Researcher: A lone lysine sits among acidic and hydrophobic side chains on a mostly helical patch of our target, an Fe-S metabolism associated domain-containing protein from Bacteroidales. The binder is a nanobody, numbered sequentially rather than by an antibody scheme.

The target sequence is: MKTKAIYKHQVDFIETLRELDTWVDKFNFLIDLSSLISPVCSSELIPYRIAACQSRTYFRAWSEDGLLRVDGWSNTPVQRGIVASMIKMFDHVPLSEFSTETDIFFHKNSGLINNLTPLRQEGLKEMIKRIIVLYKDTK

The starting nanobody is: QVQLVESGGGLVQAEGSLRLSCLVSGDVDTFFILGWYRQAPGKQREFVARIKSSNSKTYADSVRGRFTISKDNSKKTLYLQMGSLQPEDTAVYYCRLVGFAPYWGQGTQVTVSS

Co-folded model of the target and the binder:
Amino acid sequence: MKTKAIYKHQVDFIETLRELDTWVDKFNFLIDLSSLISPVCSSELIPYRIAACQSRTYFRAWSEDGLLRVDGWSNTPVQRGIVASMIKMFDHVPLSEFSTETDIFFHKNSGLINNLTPLRQEGLKEMIKRIIVLYKDTK
Amino acid sequence: QVQLVESGGGLVQAEGSLRLSCLVSGDVDTFFILGWYRQAPGKQREFVARIKSSNSKTYADSVRGRFTISKDNSKKTLYLQMGSLQPEDTAVYYCRLVGFAPYWGQGTQVTVSS
Repeated sequence: MKTKAIYKHQVDFIETLRELDTWVDKFNFLIDLSSLISPVCSSELIPYRIAACQSRTYFRAWSEDGLLRVDGWSNTPVQRGIVASMIKMFDHVPLSEFSTETDIFFHKNSGLINNLTPLRQEGLKEMIKRIIVLYKDTK
Repeated sequence: QVQLVESGGGLVQAEGSLRLSCLVSGDVDTFFILGWYRQAPGKQREFVARIKSSNSKTYADSVRGRFTISKDNSKKTLYLQMGSLQPEDTAVYYCRLVGFAPYWGQGTQVTVSS
């Protein structure tokens, strides 16, 4: 029982995407995940816009009681599904499990980053950067 | 906290039929794929059939036309109707759920005698 939660959750996501046959199926999975996020954006998210995204996408990361906290929203189902995936992988993960930027690898190892439009790639990179900056600054 | 419990396995004569069930319980936020895999003695675990949340179905070539996968969302149960069974179908059959994370059942033995 030595596997860090940060690695386990990302590996689970990678394995799930790998079992889906086509990128159409993989995007449908993300759209299904978007149902985990309210269809209405919380006013608390407004300050946390991802400027790179053409869609209205919001994402925040903060620390609480030694835990990483994340939430977010987007007006498009695919992007909202990506936000939902980030929440499922990273919300409530102990900050002590993070050490380097290579601890976040799901986007590369699943092929997700290479199958997004350029603006969605930049948005995903910015969301990840917000997590990385948080744990580098607090250490 | 997700459990998959298979049932319906047993001993059956060649050309016979069995219906396997898999009850899904626990905190399942979202699931996308349900499936069946099998492992014969001394062999690697192999894919048998899967059904997506859209009801799209896929079968291994070795079982197409003989096996039917289905699900009942209200009972949270996955089924595998196995017909025209042959001795080479003898294996432990595993239920699999793929949601945000993948899960396996414990397996149920199917034995087909000639």

What does A101S, in the binder's CDR3, do?

Modeller: Every structure and binding outcome here is computed, not measured. A101S leaves predicted binding about the same. It adds a hydroxyl to a small side chain, but neither version is placed reliably on the target, so there are no contacts to compare. The starting design remains the template, the best so far, from which each mutant is made.

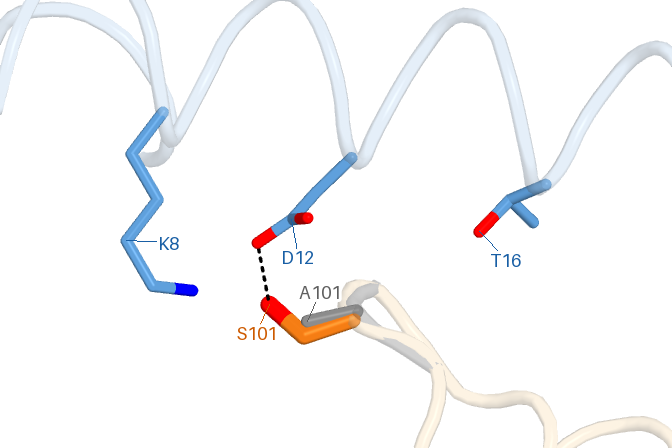
A101S near target Lys8, Asp12 and Thr16, with the old side chain gray, the new one orange and target residues blue. Each close-up shows one of several predicted models, with close polar atoms joined by dashes; the text counts only contacts that most of the models share.

Researcher: And F100T, next door?

Modeller: It is predicted to impair binding. An aromatic ring gives way to a small polar side chain, which may remove useful hydrophobic surface, though both poses are too uncertain to tell.

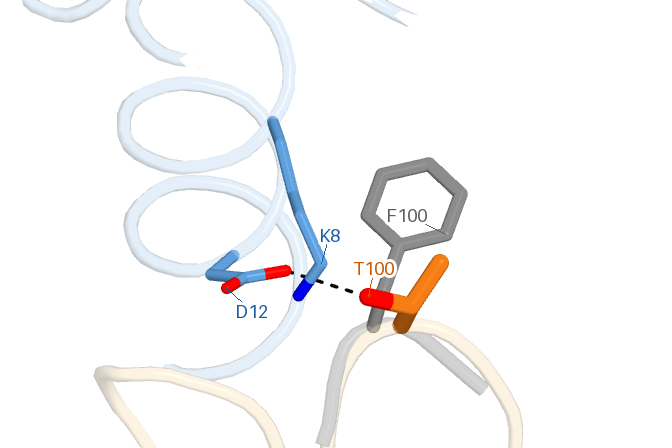
F100T with target Lys8 and Asp12, the old binder laid onto the new pose.

Researcher: What about F32V in CDR1, with G99L and P102Y in CDR3?

Modeller: That mutant comes out behind in the prediction. It shrinks a CDR1 side chain and adds bulk to CDR3, still without a dependable pose to explain the result. The template stays.

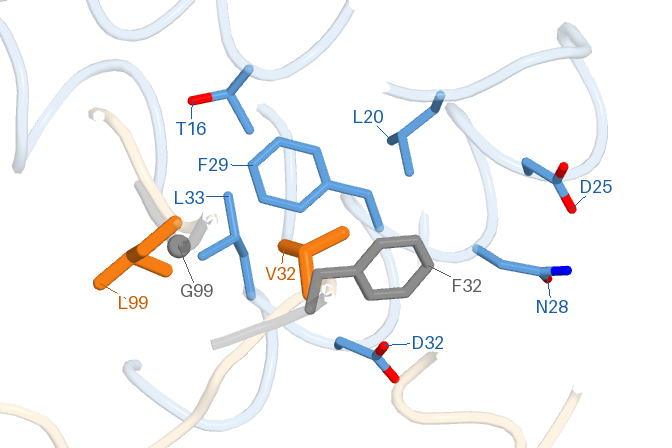
F32V and G99L among target residues including Leu20, Phe29 and Leu33.

Researcher: How does T30F in CDR1 fare with F100W and P102Q?

Modeller: The modelled interface improves greatly, and this becomes the template. The binder now has a defined pose. Its Phe30 lies against target Phe29, Leu33 and Leu36. Its Trp100 nestles among target Phe13, Leu33, Ser85, Lys88 and Met89, with a backbone hydrogen bond to Thr16. Its Gln102 hydrogen-bonds to the backbone of target Glu15 and rests on Glu19. Rings covering hydrophobic surface and an amide meeting a polar edge plausibly suit this site, but no single mutation can take the credit.

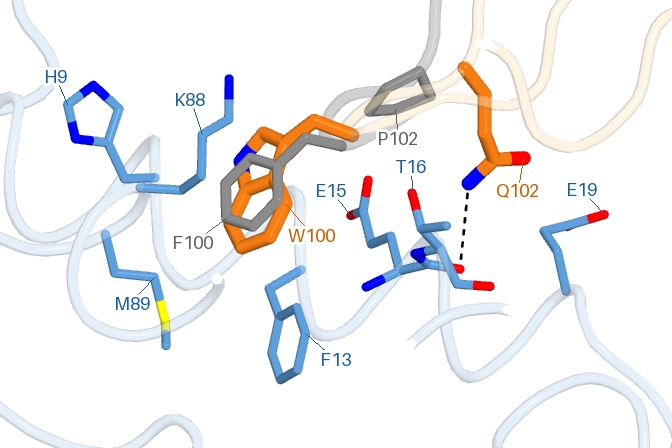
F100W and P102Q with target residues including Phe13, Glu15, Glu19 and Met89.

Researcher: From there, what about S56R in CDR2 with Q102N?

Modeller: Computed binding goes down sharply, and the pose becomes uncertain. Binder Ser56 has no stable contact to lose, whereas Gln102 reaches the backbone of target Glu15. Asparagine is one carbon shorter and may fall short, although the bulky new arginine could also interfere.

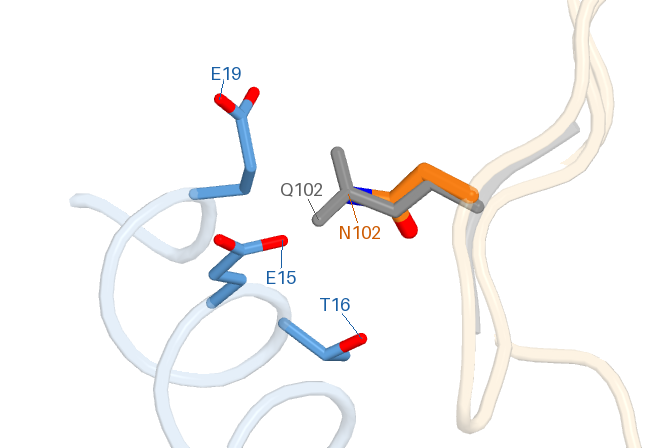
Q102N laid onto the template's pose, beside target Glu15, Thr16 and Glu19.

Researcher: And Q102N paired with F32Y?

Modeller: This pair falls far behind in the prediction. Binder Tyr32 keeps the phenylalanine's contacts with target Leu20, Asn28, Phe29 and Asp32, but not Asp25. Binder Asn102 bonds to target Thr16 instead of Glu15. New contacts from binder Val98 to target Glu19 and from the binder's Gly99 backbone to Thr16 do not compensate. Both mutants carrying Q102N fare badly, which casts suspicion on it without isolating it.

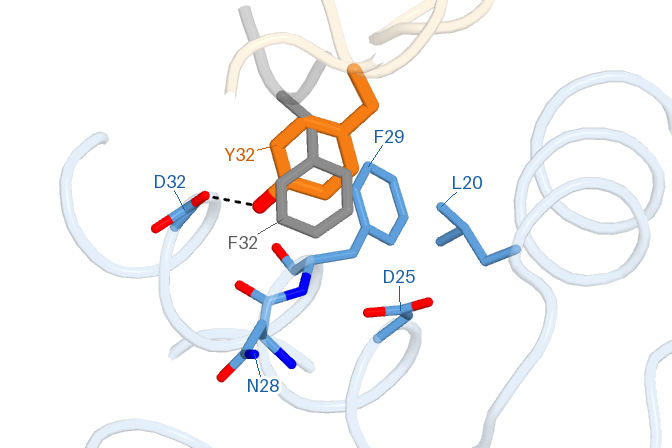
F32Y with target Leu20, Asp25, Asn28, Phe29 and Asp32.

Researcher: What happens with F31V in CDR1 and W100F?

Modeller: They are predicted to boost binding, and both enter the template. Binder Phe31 only grazes target Asp32, and Val31 makes no lasting contact. The restored Phe100 keeps the tryptophan's partners and backbone hydrogen bond, so the smaller ring seems sufficient. The contacts do not explain the gain itself.

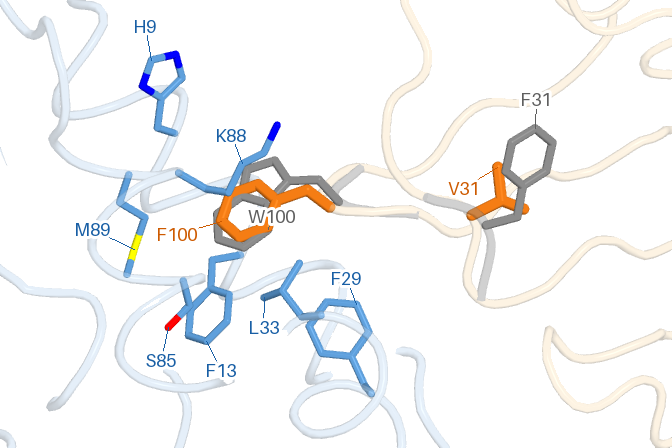
W100F and F31V with target residues including Phe13, Leu33, Lys88 and Met89.

Researcher: How about F32M, F100D and Q102T together?

Modeller: The modelled interface deteriorates severely, leaving no trustworthy pose. The binder gives up the rings at 32 and 100 and the glutamine that reaches target Glu15. A charged aspartate probably sits poorly beside target Phe13, Leu33 and Met89, but any of the mutations could contribute.

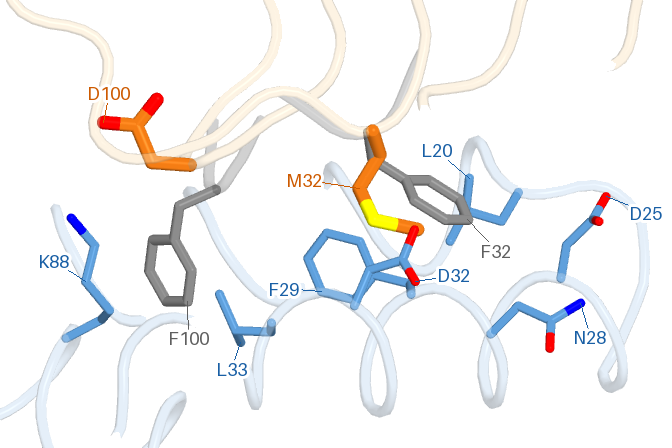
F100D and F32M laid onto the template's pose, with target residues including Leu20, Phe29, Leu33 and Lys88.

Researcher: What of R50P in CDR2 with A101G?

Modeller: They are predicted to diminish binding greatly. Binder Arg50 forms a salt bridge with target Asp21, and proline offers no steady contact in its place. Binder Ala101 rests against target Asp12, whereas glycine only brushes Asp12 and Thr16. The neighbouring Gln102 also loses its bond to target Glu15. Proline restricts a backbone and glycine loosens it, so altered loop shape may add to the cost.

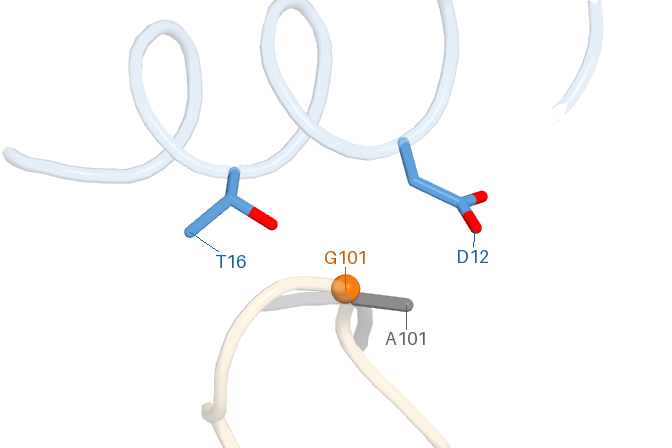
A101G beside target Asp12 and Thr16.

Researcher: And D29N in CDR1, combined with F32Y and F100L?

Modeller: Computed binding goes down, and the pose shifts. Neutral Asn29 on the binder loses the aspartate's salt bridge to target Lys88. Binder Leu100 leaves the pocket around target Phe13 for Asp32, Leu33 and Leu36, while binder Phe30 loses hold of target Phe29 and Leu33. Binder Tyr32 stays on target Leu20 and Phe29 and hydrogen-bonds to Asp32.

Elsewhere, binder Lys52 switches its salt bridge from target Asp25 to Asp21, and binder Ile33 and Gln102 pick up target Glu19 and the Asp12 backbone, respectively. These gains apparently do not repay the lost packing.

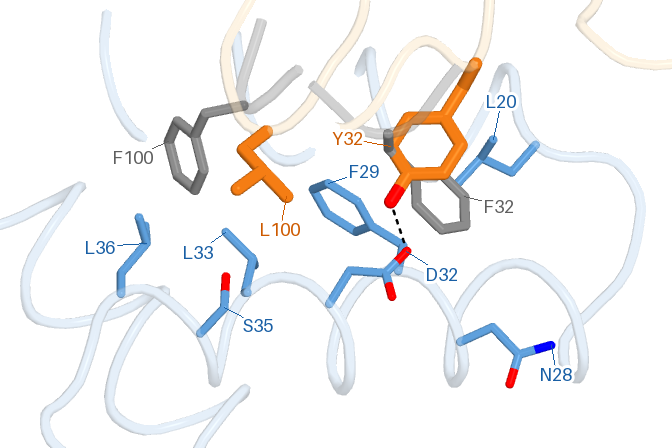
F100L and F32Y with target residues including Phe29, Asp32, Leu33 and Leu36.

Researcher: What do F32N and A101Q do?

Modeller: They are predicted to impair binding severely, and the binder has no clear placement. Asparagine probably cannot cover target Leu20 and Phe29 as the ring does, and glutamine may crowd the spot where alanine meets target Asp12. Their effects cannot be separated.

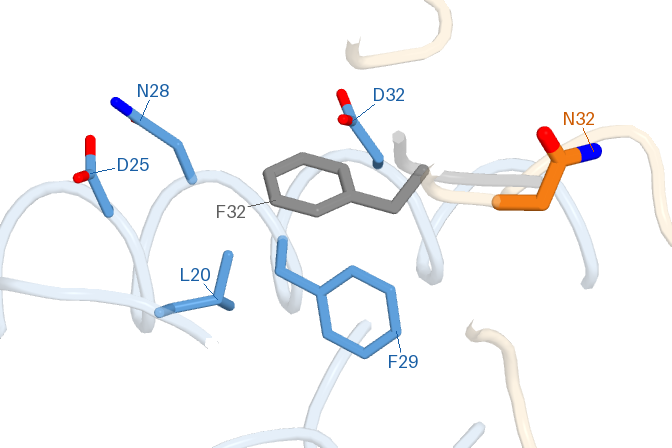
F32N with target Leu20, Asp25, Asn28, Phe29 and Asp32.

Researcher: And R50G with F100H?

Modeller: The prediction puts this mutant far behind, with an unreliable pose. Glycine removes the charge that pairs with target Asp21. Histidine keeps a ring at binder position 100, but a smaller, more polar one that may suit target Phe13 and Met89 less well.

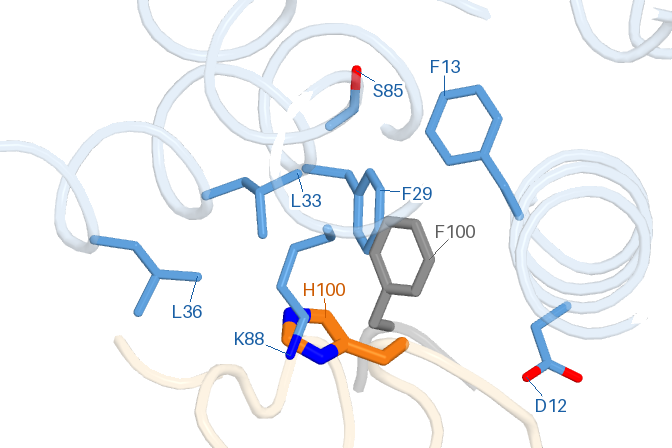
F100H laid onto the template's pose, with target residues including Phe13, Leu33, Ser85 and Lys88.

Researcher: What does F32Y do alone?

Modeller: Computed binding goes up, and Tyr32 joins the template. Its ring keeps the contacts with target Leu20, Asn28, Phe29 and Asp32, and the residue now also meets Asp25, hydrogen-bonding to both its side chain and its backbone. The added hydroxyl probably accounts for the gain. The earlier Tyr32 mutants lack these bonds, which suggests that accompanying mutations can hide a useful change.

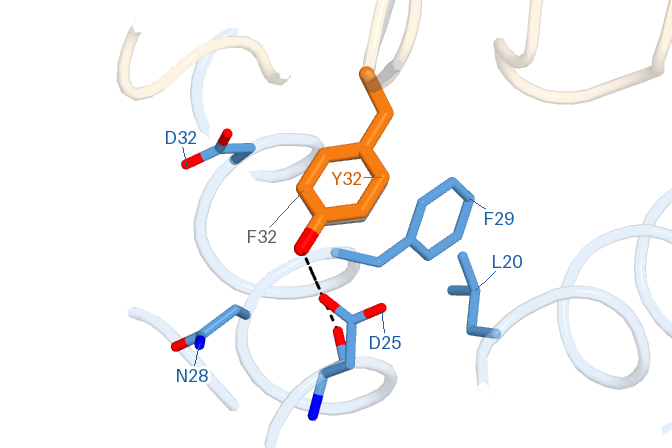
F32Y beside target Leu20, Asp25, Asn28, Phe29 and Asp32.

Researcher: And F100V alone?

Modeller: The modelled interface deteriorates sharply. Binder Val100 retains the backbone bond to target Thr16 and still touches Lys88, but no longer reaches Phe13, Leu33, Ser85 or Met89. With nothing else mutated, this suggests that being hydrophobic is not enough here: the side chain must also fill the pocket.

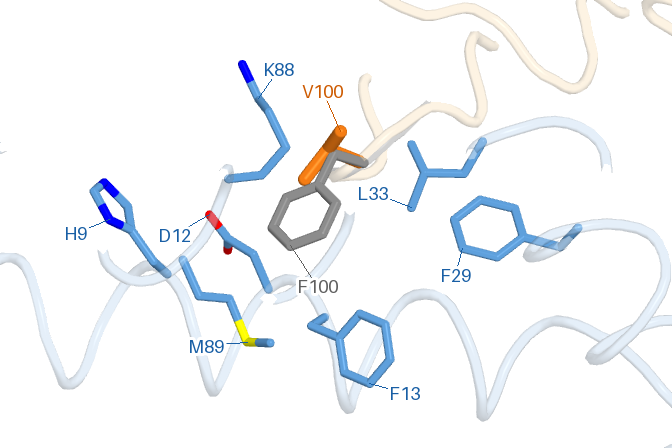
F100V with target residues including Phe13, Leu33, Lys88 and Met89.

Researcher: How does F30L fare with R96P in CDR3?

Modeller: The pair is predicted to diminish binding greatly, and no convincing pose remains. Binder Phe30 spans target Phe29, Asp32, Leu33 and Leu36, which leucine may cover less fully. Proline removes binder Arg96's packing and salt bridge with target Glu19, and could distort the base of CDR3. Either mutation might be responsible, and neither is kept.

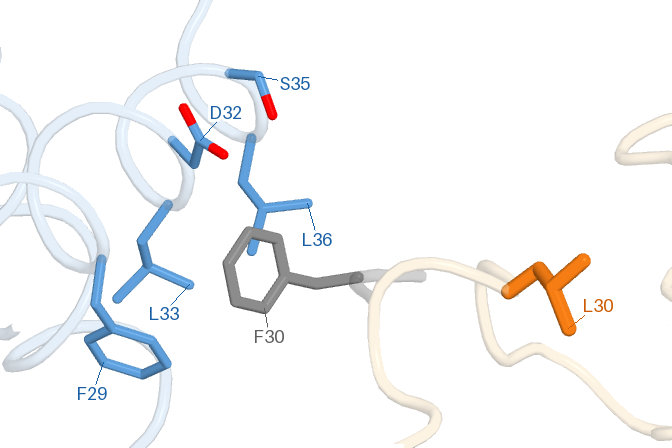
F30L laid onto the template's pose, with target Phe29, Asp32, Leu33, Ser35 and Leu36.

Researcher: Which design is best overall?

Modeller: The template carrying T30F, F31V, F32Y and P102Q. It comes out far ahead of the start in the prediction, with a confidently modelled interface.

Its sequence is: QVQLVESGGGLVQAEGSLRLSCLVSGDVDFVYILGWYRQAPGKQREFVARIKSSNSKTYADSVRGRFTISKDNSKKTLYLQMGSLQPEDTAVYYCRLVGFAQYWGQGTQVTVSS

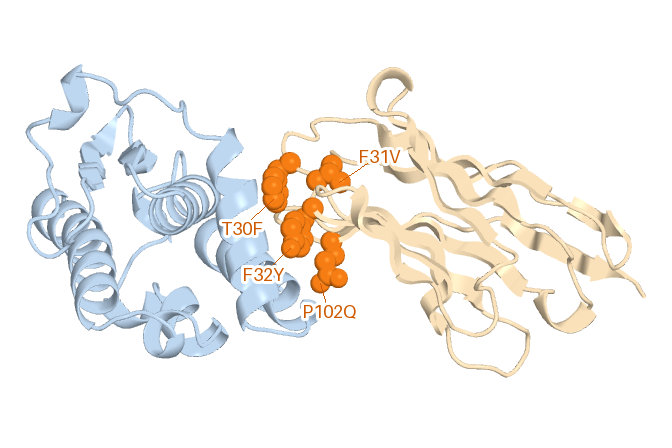
The whole final complex, with the target pale blue, the binder pale orange and side chains that differ from the start as orange spheres.

Researcher: So what does this target want from a binder?

Modeller: The predictions favor aromatic side chains over its hydrophobic helical surface. These are binder Phe30 on target Phe29, Leu33 and Leu36; binder Tyr32 on target Leu20 and Phe29, with hydrogen bonds to Asp25; and binder Phe100 in the pocket of target Phe13, Leu33 and Met89, where tryptophan also fits.

Around that core they favor complementary charges, with binder Asp29, Lys52 and Arg96 facing target Lys88, Asp25 and Glu19, respectively. Binder Ser53 bonds to target Asp32, the small binder Ala101 fits against target Asp12, and binder Gln102 has the length to reach the target's Glu15 backbone. Binder Arg50 may be worth keeping too, although its salt bridge is not among the final design's contacts.

The clearest thing to avoid is a small side chain at binder position 100. With less certainty, because those mutations come in combinations, the predictions also disfavor leucine, histidine or aspartate there, losing the ring at 30 or 32, shortening Gln102, and replacing Arg50 or Arg96 with proline.